How can a small antibody domain hold a patch of protein that is mostly acidic but also offers greasy leucines and a few basic side chains? That is the problem here. The target is a bacterial RNA-binding S4 domain-containing protein, and the binder is a nanobody, a single antibody domain that makes contact largely through three loops, CDR1 to CDR3. Structures and outcomes alike are computed from modelled complexes, not measured.

Target sequence: MRLDVFLKASGVIKRRSLANELCDRGLVSVNGAKGKAGRVLKEGDIVDVKVGMYKYKLEVLSLPERKVNRLTEENFRILEKSVEKVDG

Starting binder, the first parent sequence: EVQLVESGGGLVQPGGSLRLSCTASGMIFSIYSMGWYRQAPGNQRELAATIRSSGNTYYADSVKGRFTISRDKNTVYLQMNSLKPEDTAVYYCHLIERVSRYRYGHYWGQGTQVTVSS

Backbone model:
Amino acid sequence: MRLDVFLKASGVIKRRSLANELCDRGLVSVNGAKGKAGRVLKEGDIVDVKVGMYKYKLEVLSLPERKVNRLTEENFRILEKSVEKVDG
Amino acid sequence: EVQLVESGGGLVQPGGSLRLSCTASGMIFSIYSMGWYRQAPGNQRELAATIRSSGNTYYADSVKGRFTISRDKNTVYLQMNSLKPEDTAVYYCHLIERVSRYRYGHYWGQGTQVTVSS
């Protein structure tokens, strides 16, 4: 499953076009490296994404071979969800 | 089919320590990870610590340096040191079973209360 498809199907990013934009802007990483929208994910991959004020850390588990509308807890889990604060 | 039995919760003063344990039983194809989630009143359940069968660990930032997760076969432990009132929560054992490359199962314990209060 492509990274951009995964981000939309997980529900973390509402639109695939936004997922592509975040990847291009360097706001998504896979295992610590810049995440390309077309990267094929595998079991154990750690996906970090920054969208608006939110930061998510996701762990990939199983992924369906075909496109699906929505992923479940069989497919990934959230390791961290936090609000990025700008003020010190 | 998989059952998780937790122990070790309780009441402790700030700065104190507790050790949680959880043993998995039943038919298990393979364990992908075991770990601990916690839920304080009014909050969503959040991951505290997890350990993969590969040995890789992950800790929430709020517990890093104070909590240590370890595993021996089907038993996972959480050593909780330097406890703070903010650590007060119900702690749930969690297991991810890898049935196949396409199928993962999630299992949860009943929860054990940890209360940190003076």
């Amino acid at each position: 499953m492509r990274l951009d498809v995964f981000l939309k199907a997980s529900g973390v990013i509402k639109r695939r076009s936004l997922a592509n934009e975040l990847c291009d802007r360097g706001l998504v990483s896979v295992n610590g490296a810049k995440g390309k929208a077309g990267r094929v994910l595998k079991e154990g991959d750690i996906v970090d994404v920054k969208v608006g004020m939110y930061k998510y850390k996701l762990e990939v588990l199983s992924l369906p071979e075909r496109k699906v509308n929505r992923l479940t807890e069989e497919n990934f889990r959230i390791l961290e969800k936090s609000v990025e604060k700008v003020d010190g | 089919e998989v059952q998780l039995v937790e122990s070790g919760g309780g009441l402790v003063q700030p700065g104190g320590s507790l050790r949680l344990s959880c043993t998995a039983s039943g038919m298990i194809f393979s364990i992908y990870s075991m770990g601990w989630y916690r839920q304080a009143p009014g909050n969503q359940r959040e991951l505290a610590a997890t350990i993969r069968s590969s040995g890789n660990t992950y800790y929430a930032d709020s517990v890093k340096g104070r909590f240590t997760i370890s595993r021996d076969k089907n038993t996972v432990y959480l050593q909780m040191n330097s406890l703070k009132p903010e650590d007060t929560a119900v702690y749930y054992c969690h297991l991810i079973e890898r049935v196949s490359r396409y199928r993962y199962g999630h299992y949860w314990g009943q929860g054990t209360q940890v209360t940190v209060s003076s």

Numbering simply runs along each chain, so it differs from standard antibody schemes. On the target, E43, E59, E65, E73, E74 and E80 supply negative charge, L61, L79 and P64 supply greasy surface, and K57 and R77 are basic. A replacement must suit its own neighbours among these.

Variant 1: Y32G and I96L

In the binder, Y32 (CDR1) packs against the target's E43, E59 and L61 and hydrogen-bonds to E59. I96 (CDR3) packs on the target's L61 and R77. Determine whether binding rises after Y32G plus I96L.

Result: No, it is predicted to fall sharply, and the parent sequence stays. The model gives no reliable pose, so no new contacts can be read. Glycine has no side chain to replace what Y32 offers, which probably hurts, though the pair can't be separated.

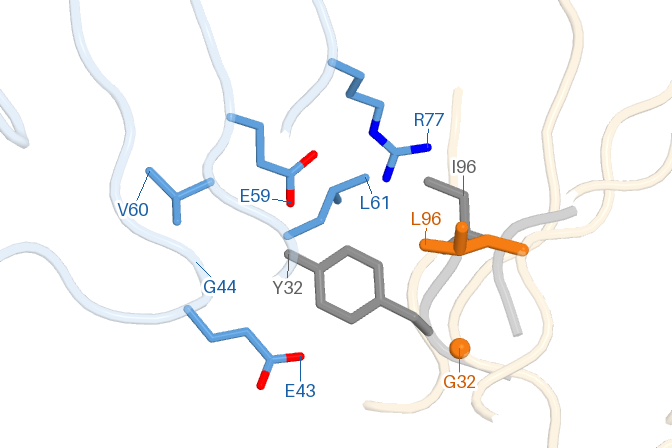
Y32G and I96L near target residues E43, E59, L61 and R77, with the old side chains gray, the new ones orange and the target's residues blue. Dashes in these pictures mark polar contacts in a single prediction; the text counts only contacts that most of the models share.

Variant 2: Y104R

Binder Y104 (CDR3) hydrogen-bonds to the target's E43 and packs on E43, L61 and S62. Is the Y104R variant worth synthesizing if the goal is tighter binding?

Result: Yes, likely worth it; binding is predicted to improve, and R104 joins the parent sequence. R104 forms a salt bridge with E43, hydrogen-bonds to the backbone of L61, and packs on L61, S62 and E74. Nearby, Y102 gains a backbone hydrogen bond to S62 and packing on P64, but loses its hydrogen bond to E65. A positive charge probably suits this acidic spot.

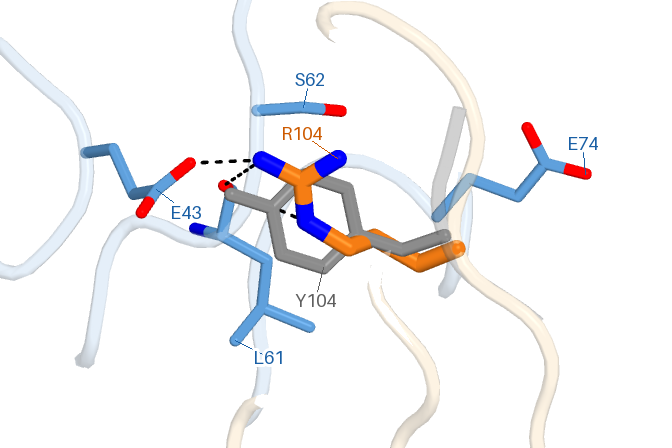
Y104R beside target residues E43, L61, S62 and E74.

Variant 3: R101K and R104F

Binder R101 only grazes the target's S62, while R104 holds the E43, L61, S62 and E74 contacts just described. State whether R101K plus R104F is favourable or unfavourable for binding.

Result: Unfavourable, by prediction, and the parent sequence is kept. F104 still packs on E43, L61 and S62, but its salt bridge and hydrogen bond are gone. K101 makes only slight contact with E43, and Y102 no longer packs on P64 or E65. The lost charge at 104 is a likely cause, though R101K changes alongside it.

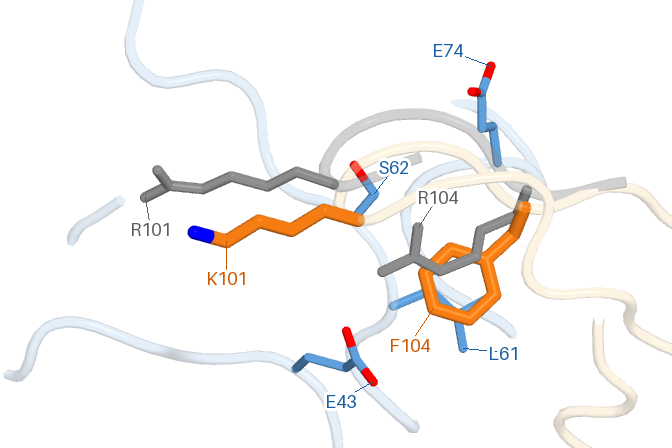
R104F and R101K beside target residues E43, L61, S62 and E74.

Variant 4: Y58R

Binder Y58 (CDR2) packs on the target's K57 and L79 and hydrogen-bonds to E80. Does Y58R weaken or strengthen binding to the target?

Result: It weakens binding greatly, according to the prediction, so Y58 remains. No trustworthy pose emerges. As the only replacement, Y58R does isolate the effect: arginine brings charge towards E80 but gives up the aromatic ring and sits near the basic K57, which may be why it fails.

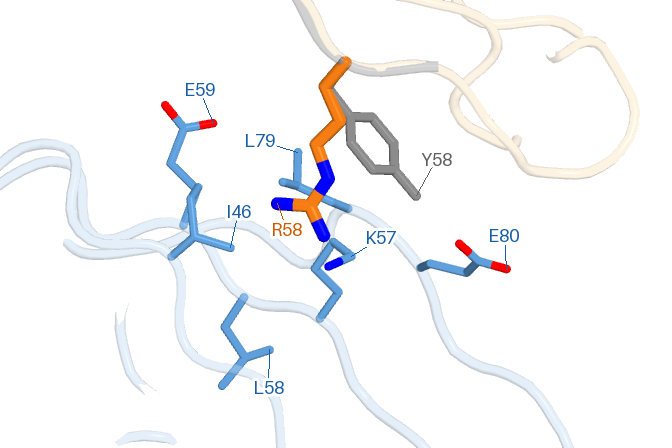
Y58R laid onto the earlier design's pose, with target residues K57, L79 and E80.

Variant 5: Y102N and G105P

Binder Y102 (CDR3) makes a backbone hydrogen bond to the target's S62 and packs on P64 and E65. G105 has no steady contact with the target. Determine whether binding rises after Y102N plus G105P.

Result: Yes, it is predicted to rise, and both replacements carry forward. N102 keeps the backbone hydrogen bond but loses the packing. P105 lightly touches E74, R103 now packs on E74, and R104 adds a backbone hydrogen bond to it. Proline is stiffer than glycine and may steady the loop, but the two effects aren't separated.

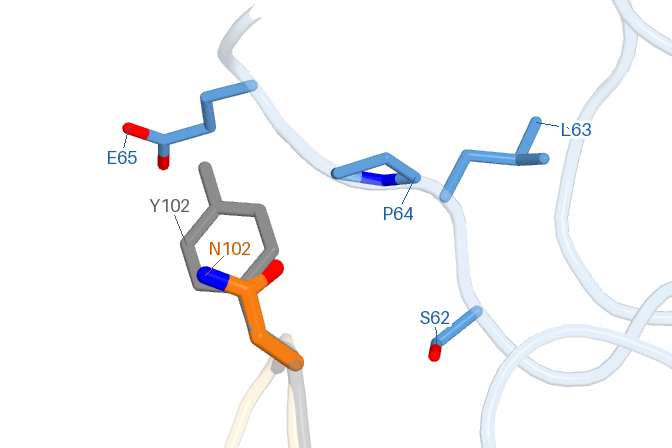
Y102N near target residues S62, L63, P64 and E65.

Variant 6: S33Y and N102G

Binder S33 (CDR1) hydrogen-bonds to the target's R77, and N102 keeps its backbone hydrogen bond to S62. Is the S33Y, N102G variant worth synthesizing for tighter binding?

Result: No, it probably binds much worse, and the parent sequence stands. The modelled pose is too uncertain to interpret. Tyrosine is far bulkier than serine and may not fit beside R77, but N102G could contribute too.

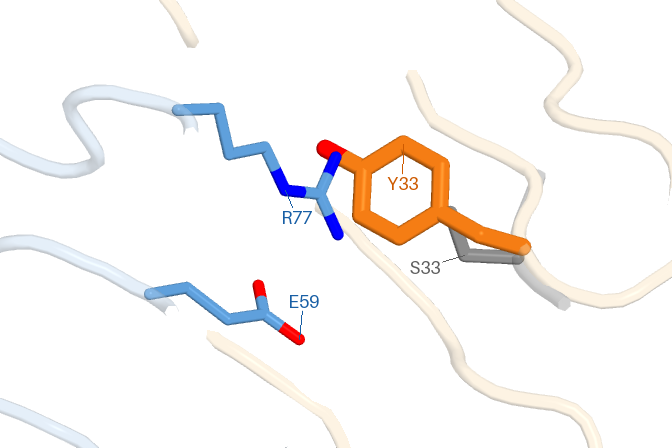
S33Y laid onto the earlier design's pose, with target residues E59 and R77.

Variant 7: Y58K and R104N

Binder Y58 still touches the target's K57, L79 and E80. R104 bridges to E43, bonds with L61 and E74, and packs on L61, S62 and E74. State whether Y58K plus R104N is favourable or unfavourable.

Result: Strongly unfavourable, by prediction; neither is kept. There is no dependable pose to compare. Asparagine is uncharged and cannot form the salt bridge to E43, a plausible part of the loss, with Y58K sharing the blame to an unknown degree.

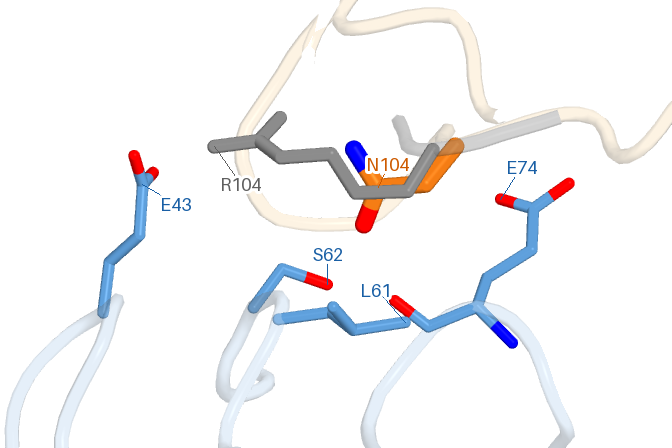
R104N laid onto the earlier design's pose, with target residues E43, L61, S62 and E74.

Variant 8: Y32F and I96V

Binder Y32 packs on the target's E43, E59 and L61 and hydrogen-bonds to E59; I96 packs on L61 and R77. Both replacements are close in shape to the originals. Does the pair weaken or strengthen binding?

Result: It weakens binding by a large margin in the prediction, so the parent sequence is unchanged. The contacts can't be read with confidence. Phenylalanine keeps the ring but lacks the hydroxyl, so the hydrogen bond to E59 may matter; the smaller valine is a second possible cause.

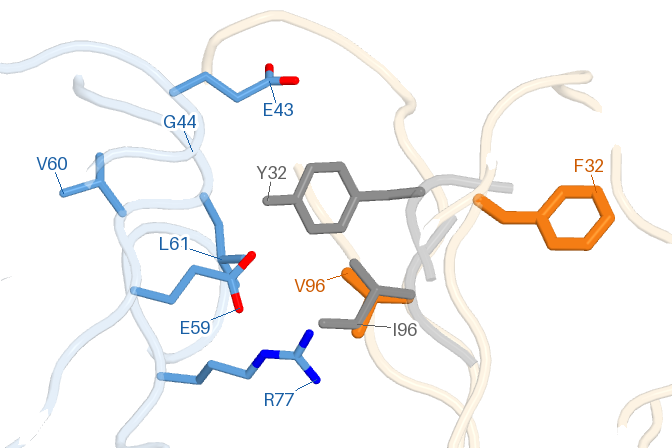
Y32F and I96V laid onto the earlier design's pose, with target residues E43, E59, L61 and R77.

Variant 9: Y58W and H106N

Binder Y58 packs on the target's K57 and L79 and hydrogen-bonds to E80. H106 (CDR3) packs on E73 and hydrogen-bonds to its backbone. Determine whether binding rises after Y58W plus H106N.

Result: No, it is predicted to fall, though a usable pose survives. The parent sequence stays. W58 packs on L79 and E80 without a hydrogen bond, N106 merely brushes E73, and R103 stops packing on E74. Tryptophan keeps the aromatic character but not the hydroxyl, which may explain part of the drop.

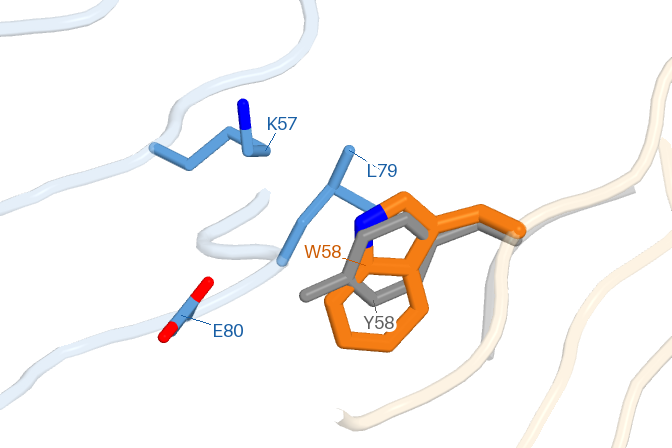
Y58W beside target residues K57, L79 and E80.

Variant 10: I96L and R98E

Binder I96 packs on the target's L61 and R77, while R98 (CDR3) forms a salt bridge with E43. Is the I96L, R98E variant worth synthesizing for tighter binding?

Result: No, it probably binds far worse, and it is set aside. The model settles on no clear pose. R98E places a negative charge where the target is already negative, so repulsion from E43 is a likely contributor, with I96L unresolved.

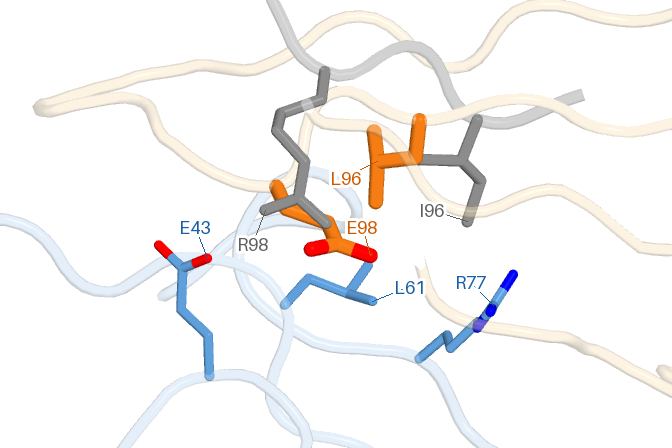
I96L and R98E near target residues E43, L61 and R77.

Variant 11: R52Y and N102Y

Binder R52 (CDR2) forms a salt bridge with the target's E59, packs on G44 and hydrogen-bonds to its backbone. N102 offers a backbone hydrogen bond to S62. State whether R52Y plus N102Y is favourable or unfavourable.

Result: Favourable, by prediction, and both enter the parent sequence. Y52 trades the salt bridge and the G44 contacts for packing on E59 and a hydrogen bond to it. Y102 keeps the backbone bond, packs on P64 and E65, and hydrogen-bonds to E65. The added contacts at 102 may help, but the gain can't be assigned to either replacement.

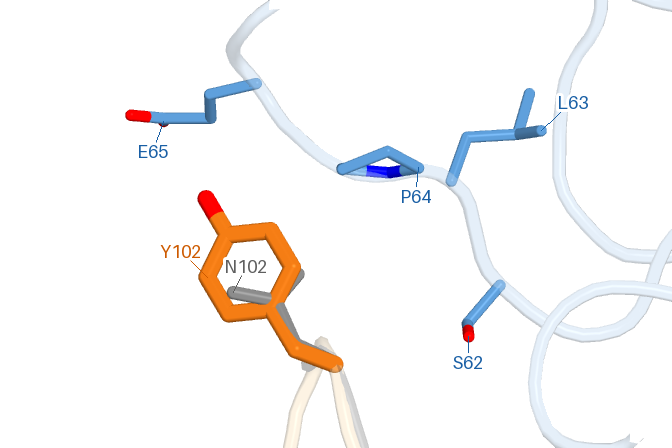
N102Y near target residues S62, L63, P64 and E65.

Variant 12: R103L and R104S

Binder R103 (CDR3) packs on the target's E74 and forms a salt bridge with it. R104 bridges to E43 and also contacts L61, S62 and E74. Does the pair weaken or strengthen binding?

Result: It weakens binding severely in the prediction, and both arginines stay. No new contacts can be trusted. Two positive charges facing glutamates vanish together, which probably accounts for much of the loss.

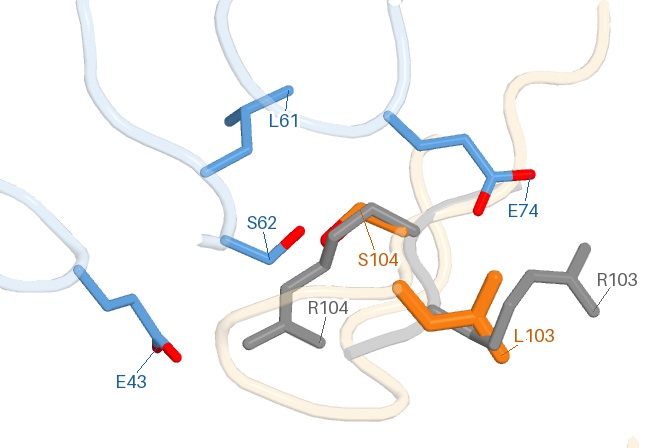
R104S and R103L laid onto the earlier design's pose, with target residues E43, L61, S62 and E74.

Variant 13: Y32I and R103K

Binder Y32 contacts the target's E43, E59 and L61, and R103 pairs with E74. Determine whether binding rises after Y32I plus R103K.

Result: No, a large fall is predicted, and the parent sequence holds. The pose is again unreliable. Isoleucine is greasy but cannot hydrogen-bond to E59 through its side chain, a likely weakness; R103K keeps the charge, yet can't be cleared.

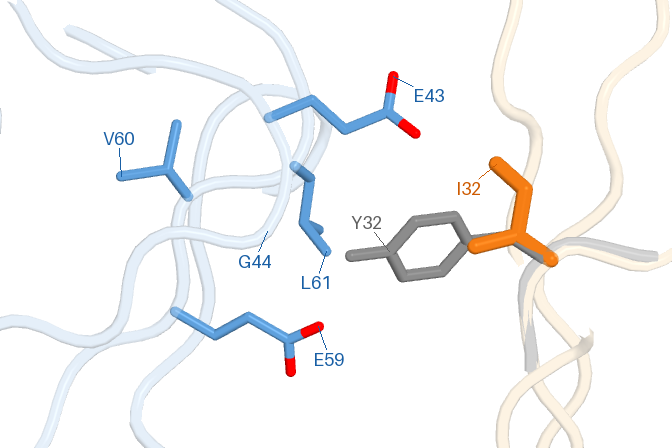
Y32I laid onto the earlier design's pose, with target residues E43, E59 and L61.

Variant 14: Y58V and Y102I

Binder Y58 touches the target's K57, L79 and E80. Y102 packs on P64 and E65, hydrogen-bonds to E65, and makes its backbone bond to S62. Is this variant worth synthesizing for tighter binding?

Result: No, it probably binds much worse, so both tyrosines remain. The model offers no firm pose. Both replacements remove an aromatic ring and a hydroxyl, which likely costs contacts on both sides of the interface.

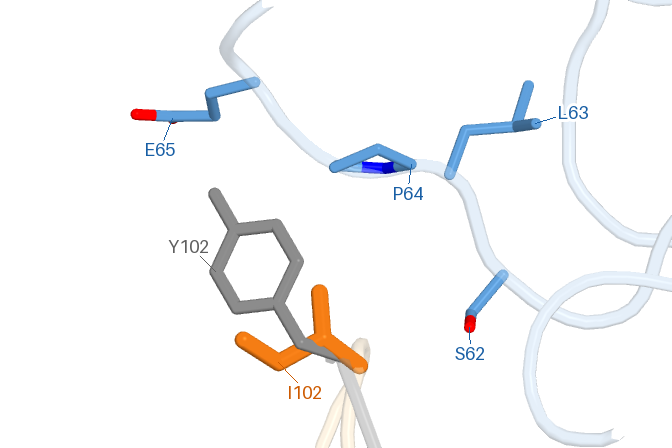
Y102I laid onto the earlier design's pose, with target residues S62, P64 and E65.

Variant 15: Y32K and T50R

Binder Y32 contacts the target's E43, E59 and L61; T50 (CDR2) packs on R77 and hydrogen-bonds to it. State whether Y32K plus T50R is favourable or unfavourable.

Result: Markedly unfavourable, by prediction, and neither is adopted. No pose is secure enough to describe. T50R would set one positive charge beside another at R77, a probable source of repulsion, though Y32K may also do harm.

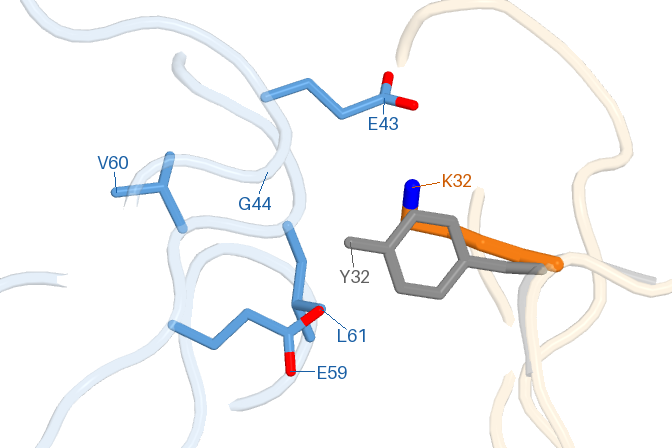
Y32K laid onto the earlier design's pose, with target residues E43, E59 and L61.

Variant 16: H94G and R101M

Binder H94 (CDR3) lightly touches the target's R77, and R101 lightly touches S62. Does the pair weaken or strengthen binding?

Result: It weakens binding greatly, the prediction says, and the parent sequence stands. There is no reliable pose, and such slight starting contacts do not explain so large a loss.

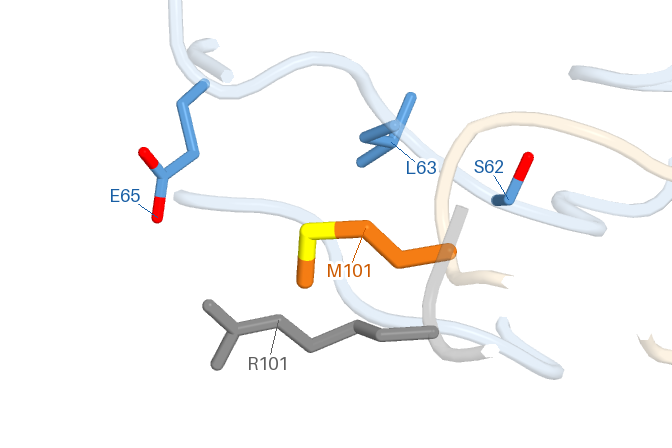
R101M laid onto the earlier design's pose, with target residues S62, L63 and E65.

The best design overall is therefore the parent sequence left by variant 11. It differs from the start by R52Y, Y104R and G105P, and is predicted to bind far better.

Final binder: EVQLVESGGGLVQPGGSLRLSCTASGMIFSIYSMGWYRQAPGNQRELAATIYSSGNTYYADSVKGRFTISRDKNTVYLQMNSLKPEDTAVYYCHLIERVSRYRRPHYWGQGTQVTVSS

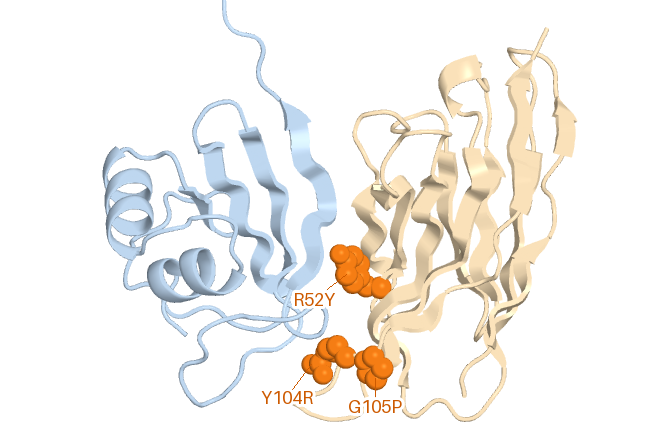
The whole final complex, target pale blue and binder pale orange, with the side chains that differ from the start as orange spheres.

What this target wants from a binder

The predictions favor positive charge where CDR3 meets the target's glutamates. R104 is the clearest case: it improves on tyrosine by itself, and variants with phenylalanine, asparagine or serine there all do worse, though always with a partner replacement. R98 facing E43 and R103 facing E74 fit the same pattern, with less certainty.

They also favor tyrosine at 58, against K57, L79 and E80. Arginine alone fails there, and lysine, tryptophan and valine fail in pairs. Y32, beside E59 and L61, looks similarly demanding, but every test of it is paired. Y52 and Y102 belong to the best design, yet their separate worth is unproven, as is that of P105.

Near R77, small polar side chains at 33 and 50 look safer than bulk or added positive charge, and I96 is best left alone until tested singly. Avoid acidic residues facing the glutamates; the binder's own D61, near E80, is an untested liability.